# Minibinder replacements against a Cyclobacteriaceae porin

The starting design was a 69-residue, four-helix minibinder modelled against the strands and loops of a porin from a Cyclobacteriaceae bacterium. Every structure and binding outcome described here was computed, and none was measured.

Target sequence: MKKQFLRFIVVGVFLLNTYNLFGQGTIGTERPTVSTSSHTIAKNAFQFEQGFTYMNNDLLYDGLFRLAVSERGEIRLLTNYVDNSTYWGAKVNFLKQNDYDPGISMQATFGGFSNLVDFRVSWAQKINEKVNSTLNIGKGLNYYVVLAVGYGFNEKTGVFVEGYYDDDLQQFDAGATYLINSETQVDISGGIQTGGRAYISVGVSRRLLFKDSVE

Starting design: DSEDELEDLVVDEMPPFATIQNYRRYHLYRKAFRRSKKGGSAEDAAIVEELRNTKGYRKVLRKVEEKAQ

Helix 2 supplied much of the interface: its Y23, R24, H27 and L28 lay across target N80, T53, L60 and M55. Binder P16 and F17 rested on target Y87, while helix 4 met the target loops around L141 and D168. Binder R30, R35, E50 and K55 formed salt bridges with target D83, D58, R197 and D167, respectively.

## 1. A18D+E43Y+E50H+K59R

The predicted effect of A18D+E43Y+E50H+K59R on binding was strongly unfavorable. Binder A18 had hydrogen-bonded through its backbone to target R120 and rested on Y144. Binder E50 had paired with target R197, K59 had hydrogen-bonded to the L141–N142 loop, and E43 had only grazed N56. The mutant had no reliable placement, so the loss could not be traced to one replacement.

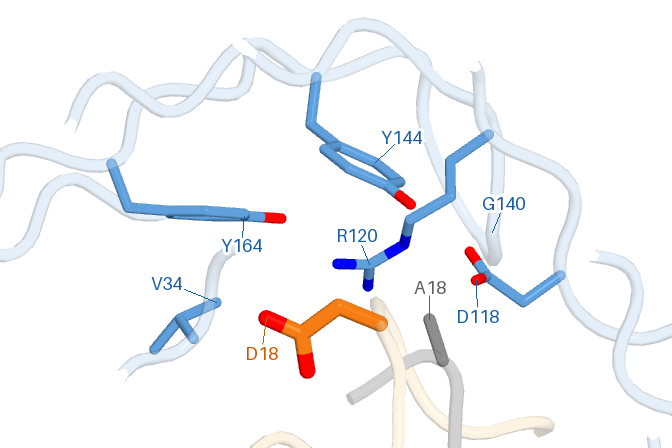
Binder A18D near target R120 and Y144, with the old side chain gray, the new one orange and target residues blue. In every panel, a dashed line is a polar contact in that particular model; the text counts only contacts that most of the models share.

## 2. R25M+L28R+K59A+K63R

R25M+L28R+K59A+K63R gave a binder predicted to be poorer than the best design so far. Its position on the target was uncertain. Binder L28 had lain against target M55, N56 and R197, where an arginine might meet repulsion. Alanine at binder 59 and methionine at 25 could not reproduce the old side-chain hydrogen bonds, while K63 had made no lasting contact.

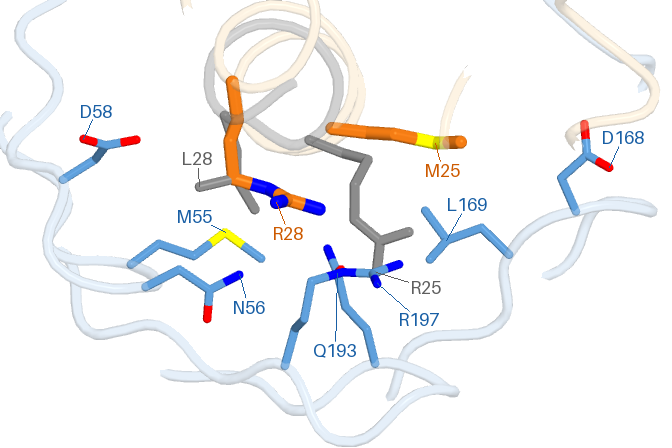
Binder R25M and L28R near target M55, N56, L169 and R197.

## 3. A18V+R25E+R30E+E43K

With A18V+R25E+R30E+E43K, the binder was expected to bind far less tightly. No dependable complex emerged. R30E put a negative charge where the binder had paired with target D83, and A18V added bulk beside target R120 and Y144. Either could have hurt, as could the charge reversals at binder 25 and 43.

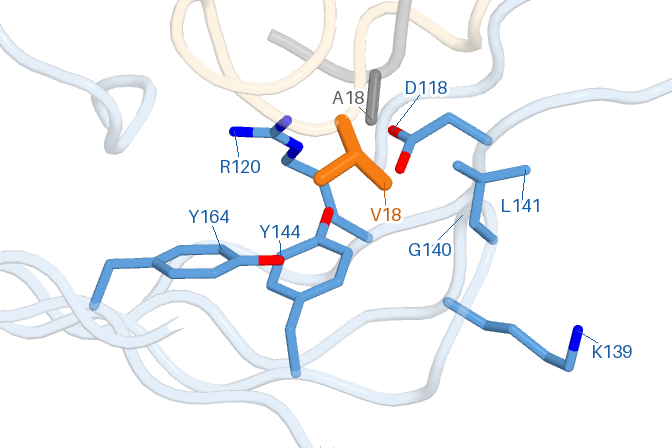
Binder A18V near target D118, R120 and Y144.

## 4. F17A+T19E+N22V+R25Y

For F17A+T19E+N22V+R25Y, the computed effect on binding was roughly neutral. Binder position 17 traded target Y87 for T109 and V117, and E19 found no stable partner. Binder V22 settled against target Y164 and L169, while Y25 lay on D168 and L169, giving up arginine's hydrogen bond to the target T194 backbone. Gains and losses may have cancelled. The starting design remained the reference.

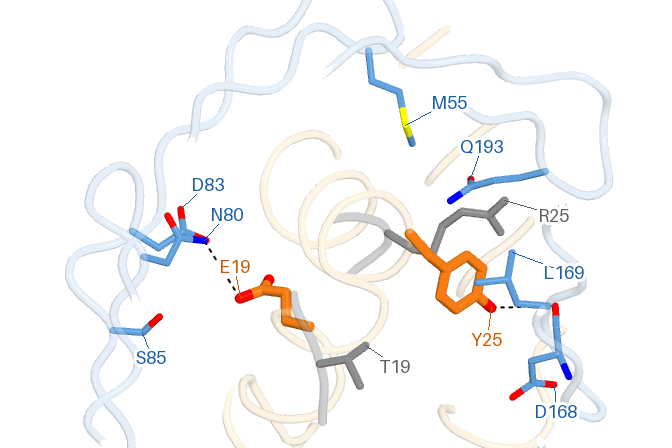
Binder R25Y and T19E, with target D83, S85, D168 and L169.

## 5. E50K+T54S+K63A

E50K+T54S+K63A yielded a much poorer predicted binder than the best design so far. The model could not place it with confidence. E50K turned a partner of target R197 into a like charge, a plausible cause. However, T54S also trimmed a side chain that had touched target D168, and K63A came with both.

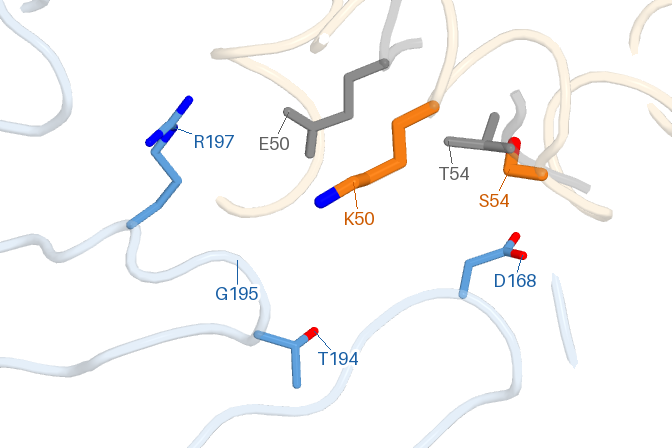
Binder E50K and T54S near target D168 and R197.

## 6. R30L+E50M+K59R

With R30L+E50M+K59R, binding was expected to be much weaker. The binding mode was again unresolved. Neutral side chains at binder 30 and 50 could not form the salt bridges to target D83 and R197, and arginine at 59 may have fitted the target N142 loop differently from lysine.

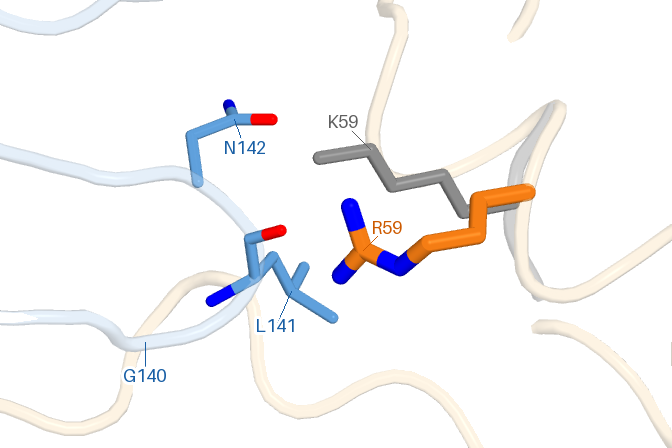
Binder K59R, overlaid on the earlier design's pose, beside target G140, L141 and N142.

## 7. F17Y+H27Q+E50H

The modelled effect of F17Y+H27Q+E50H was unfavorable. No trustworthy pose was found. Binder F17 had rested on target Y87, and H27 on target L60 and V82. Every mutant that replaced E50 had now lost ground, suggesting that its pairing with target R197 mattered, although it was never changed alone.

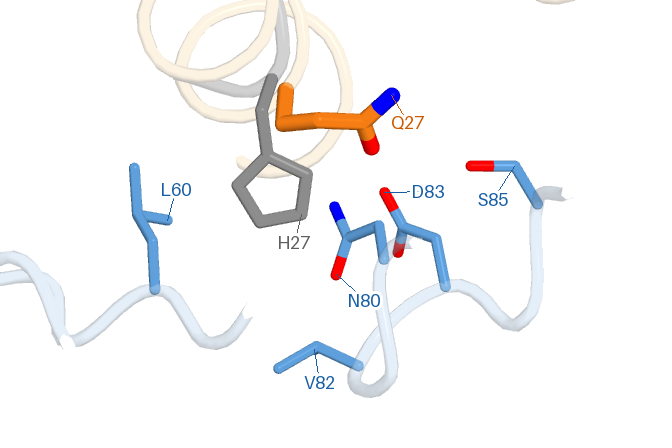
Binder H27Q near target L60, V82 and D83.

## 8. R24Y

R24Y left the binder on a par with the best design so far in predicted binding. Tyrosine kept the hydrogen bond and packing with target T53, exchanged target Y199 for L60, and removed a positive charge near target R31. Position 24 apparently did not need its charge, but the replacement was not kept.

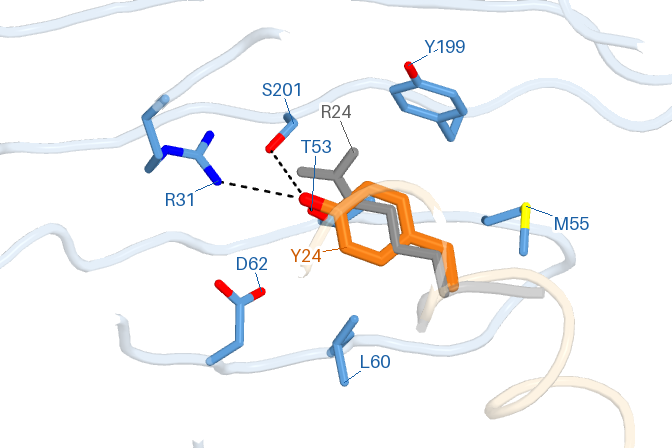
Binder R24Y among target R31, T53, L60 and Y199.

## 9. P15K+Q21P+H27R+G56S

With P15K+Q21P+H27R+G56S, the binder was expected to bind more tightly. Binder R27 kept histidine's packing on target L60 and V82 and added salt bridges to D58 and D83, as suits a long cation between acids. Binder P21 lost a hydrogen bond to target P32 but nestled against V34, Y164 and L169. Binder S56 added hydrogen bonds to target N142 and D168, and K15 left L141 for a backbone hydrogen bond with Y87.

The pose also shifted: binder F17 moved from target Y87 to L141, and binder Y23 gained a hydrogen bond to target D83. No replacement could be credited alone, and all four were carried forward.

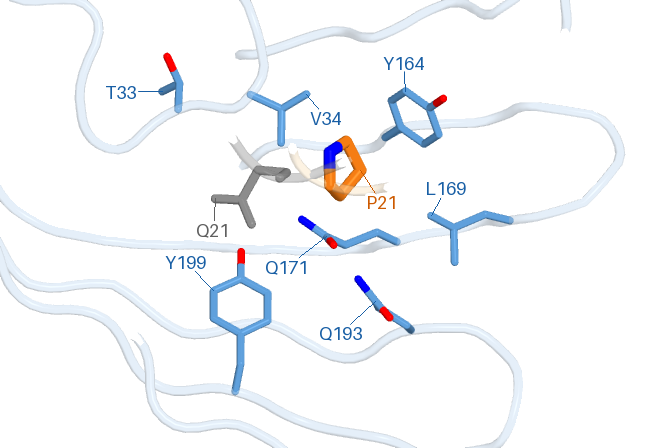
Binder Q21P near target V34, Y164 and L169.

## 10. K15W

The predicted effect of K15W was favorable. Tryptophan kept the backbone hydrogen bond to target Y87 and laid its broad ring against target D83, while the binder P16 backbone also engaged Y87. This packing apparently outweighed the loss of salt bridges from binder R30 to target D83 and binder K55 to target D167. W15 was retained.

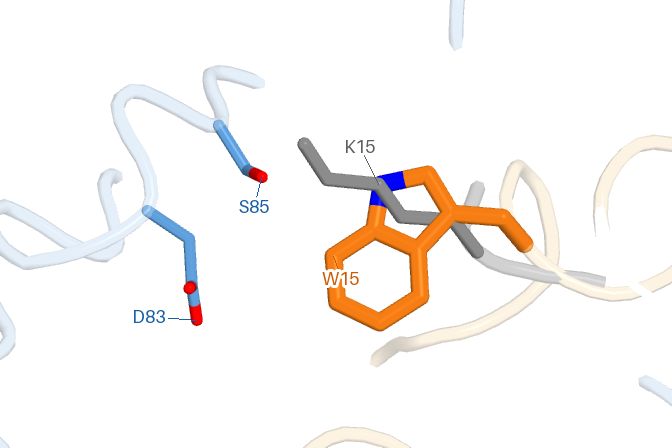
Binder K15W beside target D83 and S85.

## 11. D8E+W15K+F17Y

D8E+W15K+F17Y gave a binder predicted to roughly match the best design so far. Binder position 8 stayed clear of the target, and Y17 touched target V117, G140 and L141 as phenylalanine had. Restoring lysine at 15 removed the packing on target D83. Binder P16 and R24 lost hydrogen bonds, while K55 regained its salt bridge. The tie suggested that tryptophan's advantage was modest or was offset here, and nothing was carried forward.

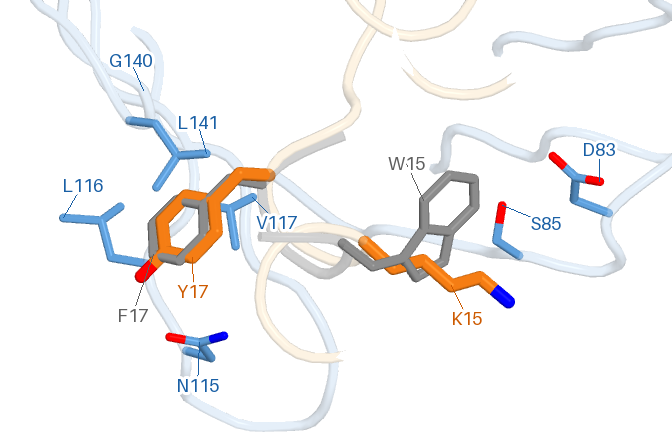
Binder F17Y and W15K near target D83, V117 and L141.

## 12. W15D+P16A+F17Y+P21S

With W15D+P16A+F17Y+P21S, the binder was expected to bind less tightly. Binder D15 put a negative charge near target D83, and binder Y23 lost its hold on target D83 and N80. Binder S21 touched target Y144 in place of V34 and Y164. Binder A16 packed on target Y87 without the earlier hydrogen bond, and Y17 kept its neighbors. Repulsion and the loss of proline's packing were both plausible causes.

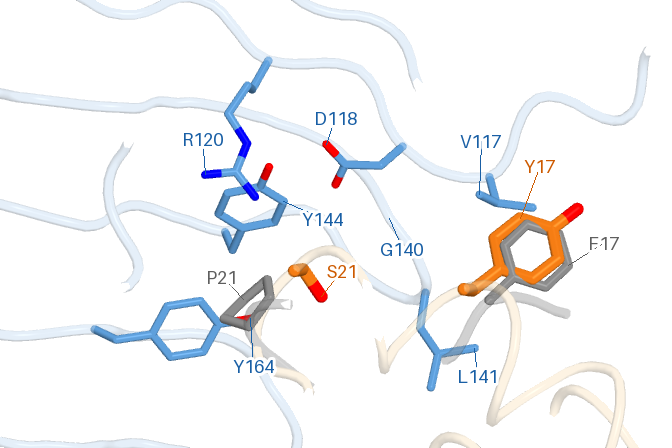
Binder F17Y and P21S near target V117, L141, Y144 and Y164.

## 13. M14H+P16A+F17Y

For M14H+P16A+F17Y, the computed effect on binding was favorable. Binder H14 rested on target L141, which methionine had only brushed, while A16 and Y17 preserved their predecessors' contacts. Binder V60 also reached target L141 and R25 paired with target D166, although S56 lost its hydrogen bond to target N142. Fuller burial of the leucine may have helped. All three replacements were kept.

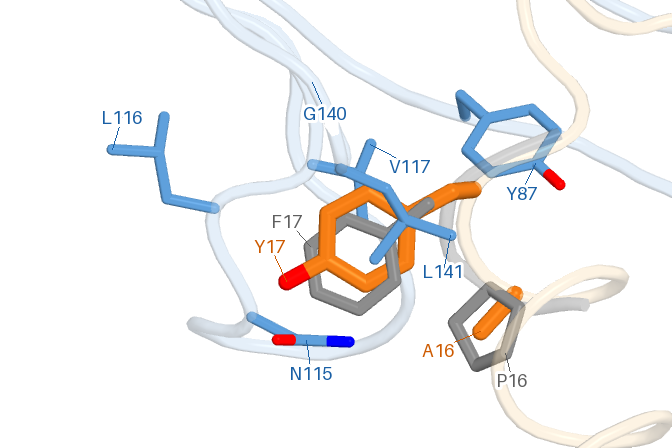
Binder F17Y and P16A near target Y87, V117 and L141.

## 14. T19I+R27L+K55R

T19I+R27L+K55R produced a far poorer predicted binder than the best design so far. Binder L27 still touched target L60 but could not pair with D58 or D83, and binder R25 lost its salt bridge to target D166. Binder I19 stayed on target Y87, and R55 added a salt bridge to target D167. Leaving the acids around binder position 27 without that arginine was a likely cost, though not an isolated one.

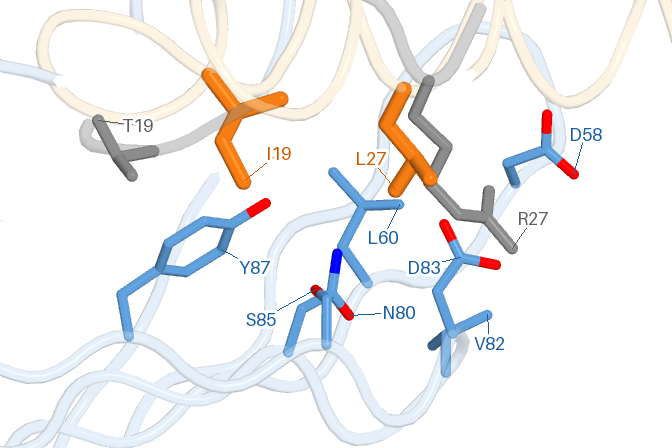
Binder R27L and T19I near target D58, L60, D83 and Y87.

## 15. H14M+Y23F+K55R

With H14M+Y23F+K55R, the binder was expected to bind far less tightly. Binder F23 still lay on target L60 and N80 but lacked the hydroxyl that had hydrogen-bonded to D83. Binder M14 kept contact with target L141, and R55 again paired with target D167. The missing hydroxyl was the clearest loss, yet K55R appeared in both this drop and the previous one and could not be cleared.

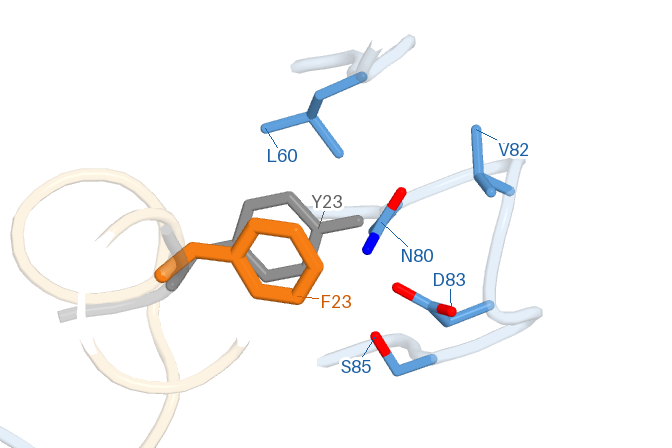
Binder Y23F near target L60, N80 and D83.

## What the predictions favor

The best design overall was mutant 13, which carried M14H+P15W+P16A+F17Y+Q21P+H27R+G56S relative to the start. Its interface was confidently modelled and its predicted binding was far better.

Final design: DSEDELEDLVVDEHWAYATIPNYRRYRLYRKAFRRSKKGGSAEDAAIVEELRNTKSYRKVLRKVEEKAQ

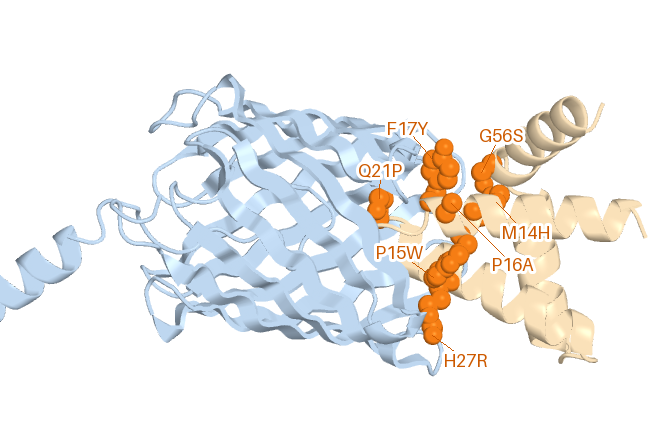
The final complex, with the target pale blue, the binder pale orange and side chains that differ from the start as orange spheres.

The predictions favored complementing the target's acids: arginine at binder 27 between target D58 and D83, tyrosine at 23 hydrogen-bonding to D83, and serine at 56 against D168. Tryptophan at binder 15, also on target D83, was the only gain from a lone replacement. The favored design surrounded target L141 with binder H14, Y17, Y26 and V60, set binder P21 on target V34 and Y164, and held target Y87 through the backbone around binder 15–18. It also kept binder E50 opposite target R197 and binder K59 at target N142. Binder 24 accepted arginine or tyrosine in the starting pose.

The predictions argued against acids facing target D83, positive charges facing target R197, and removing the polar groups at binder 23 and 27. Replacing binder A18, E50 or K59, or introducing K55R, also accompanied losses. Each of these cautions came from combined replacements and remains an inference.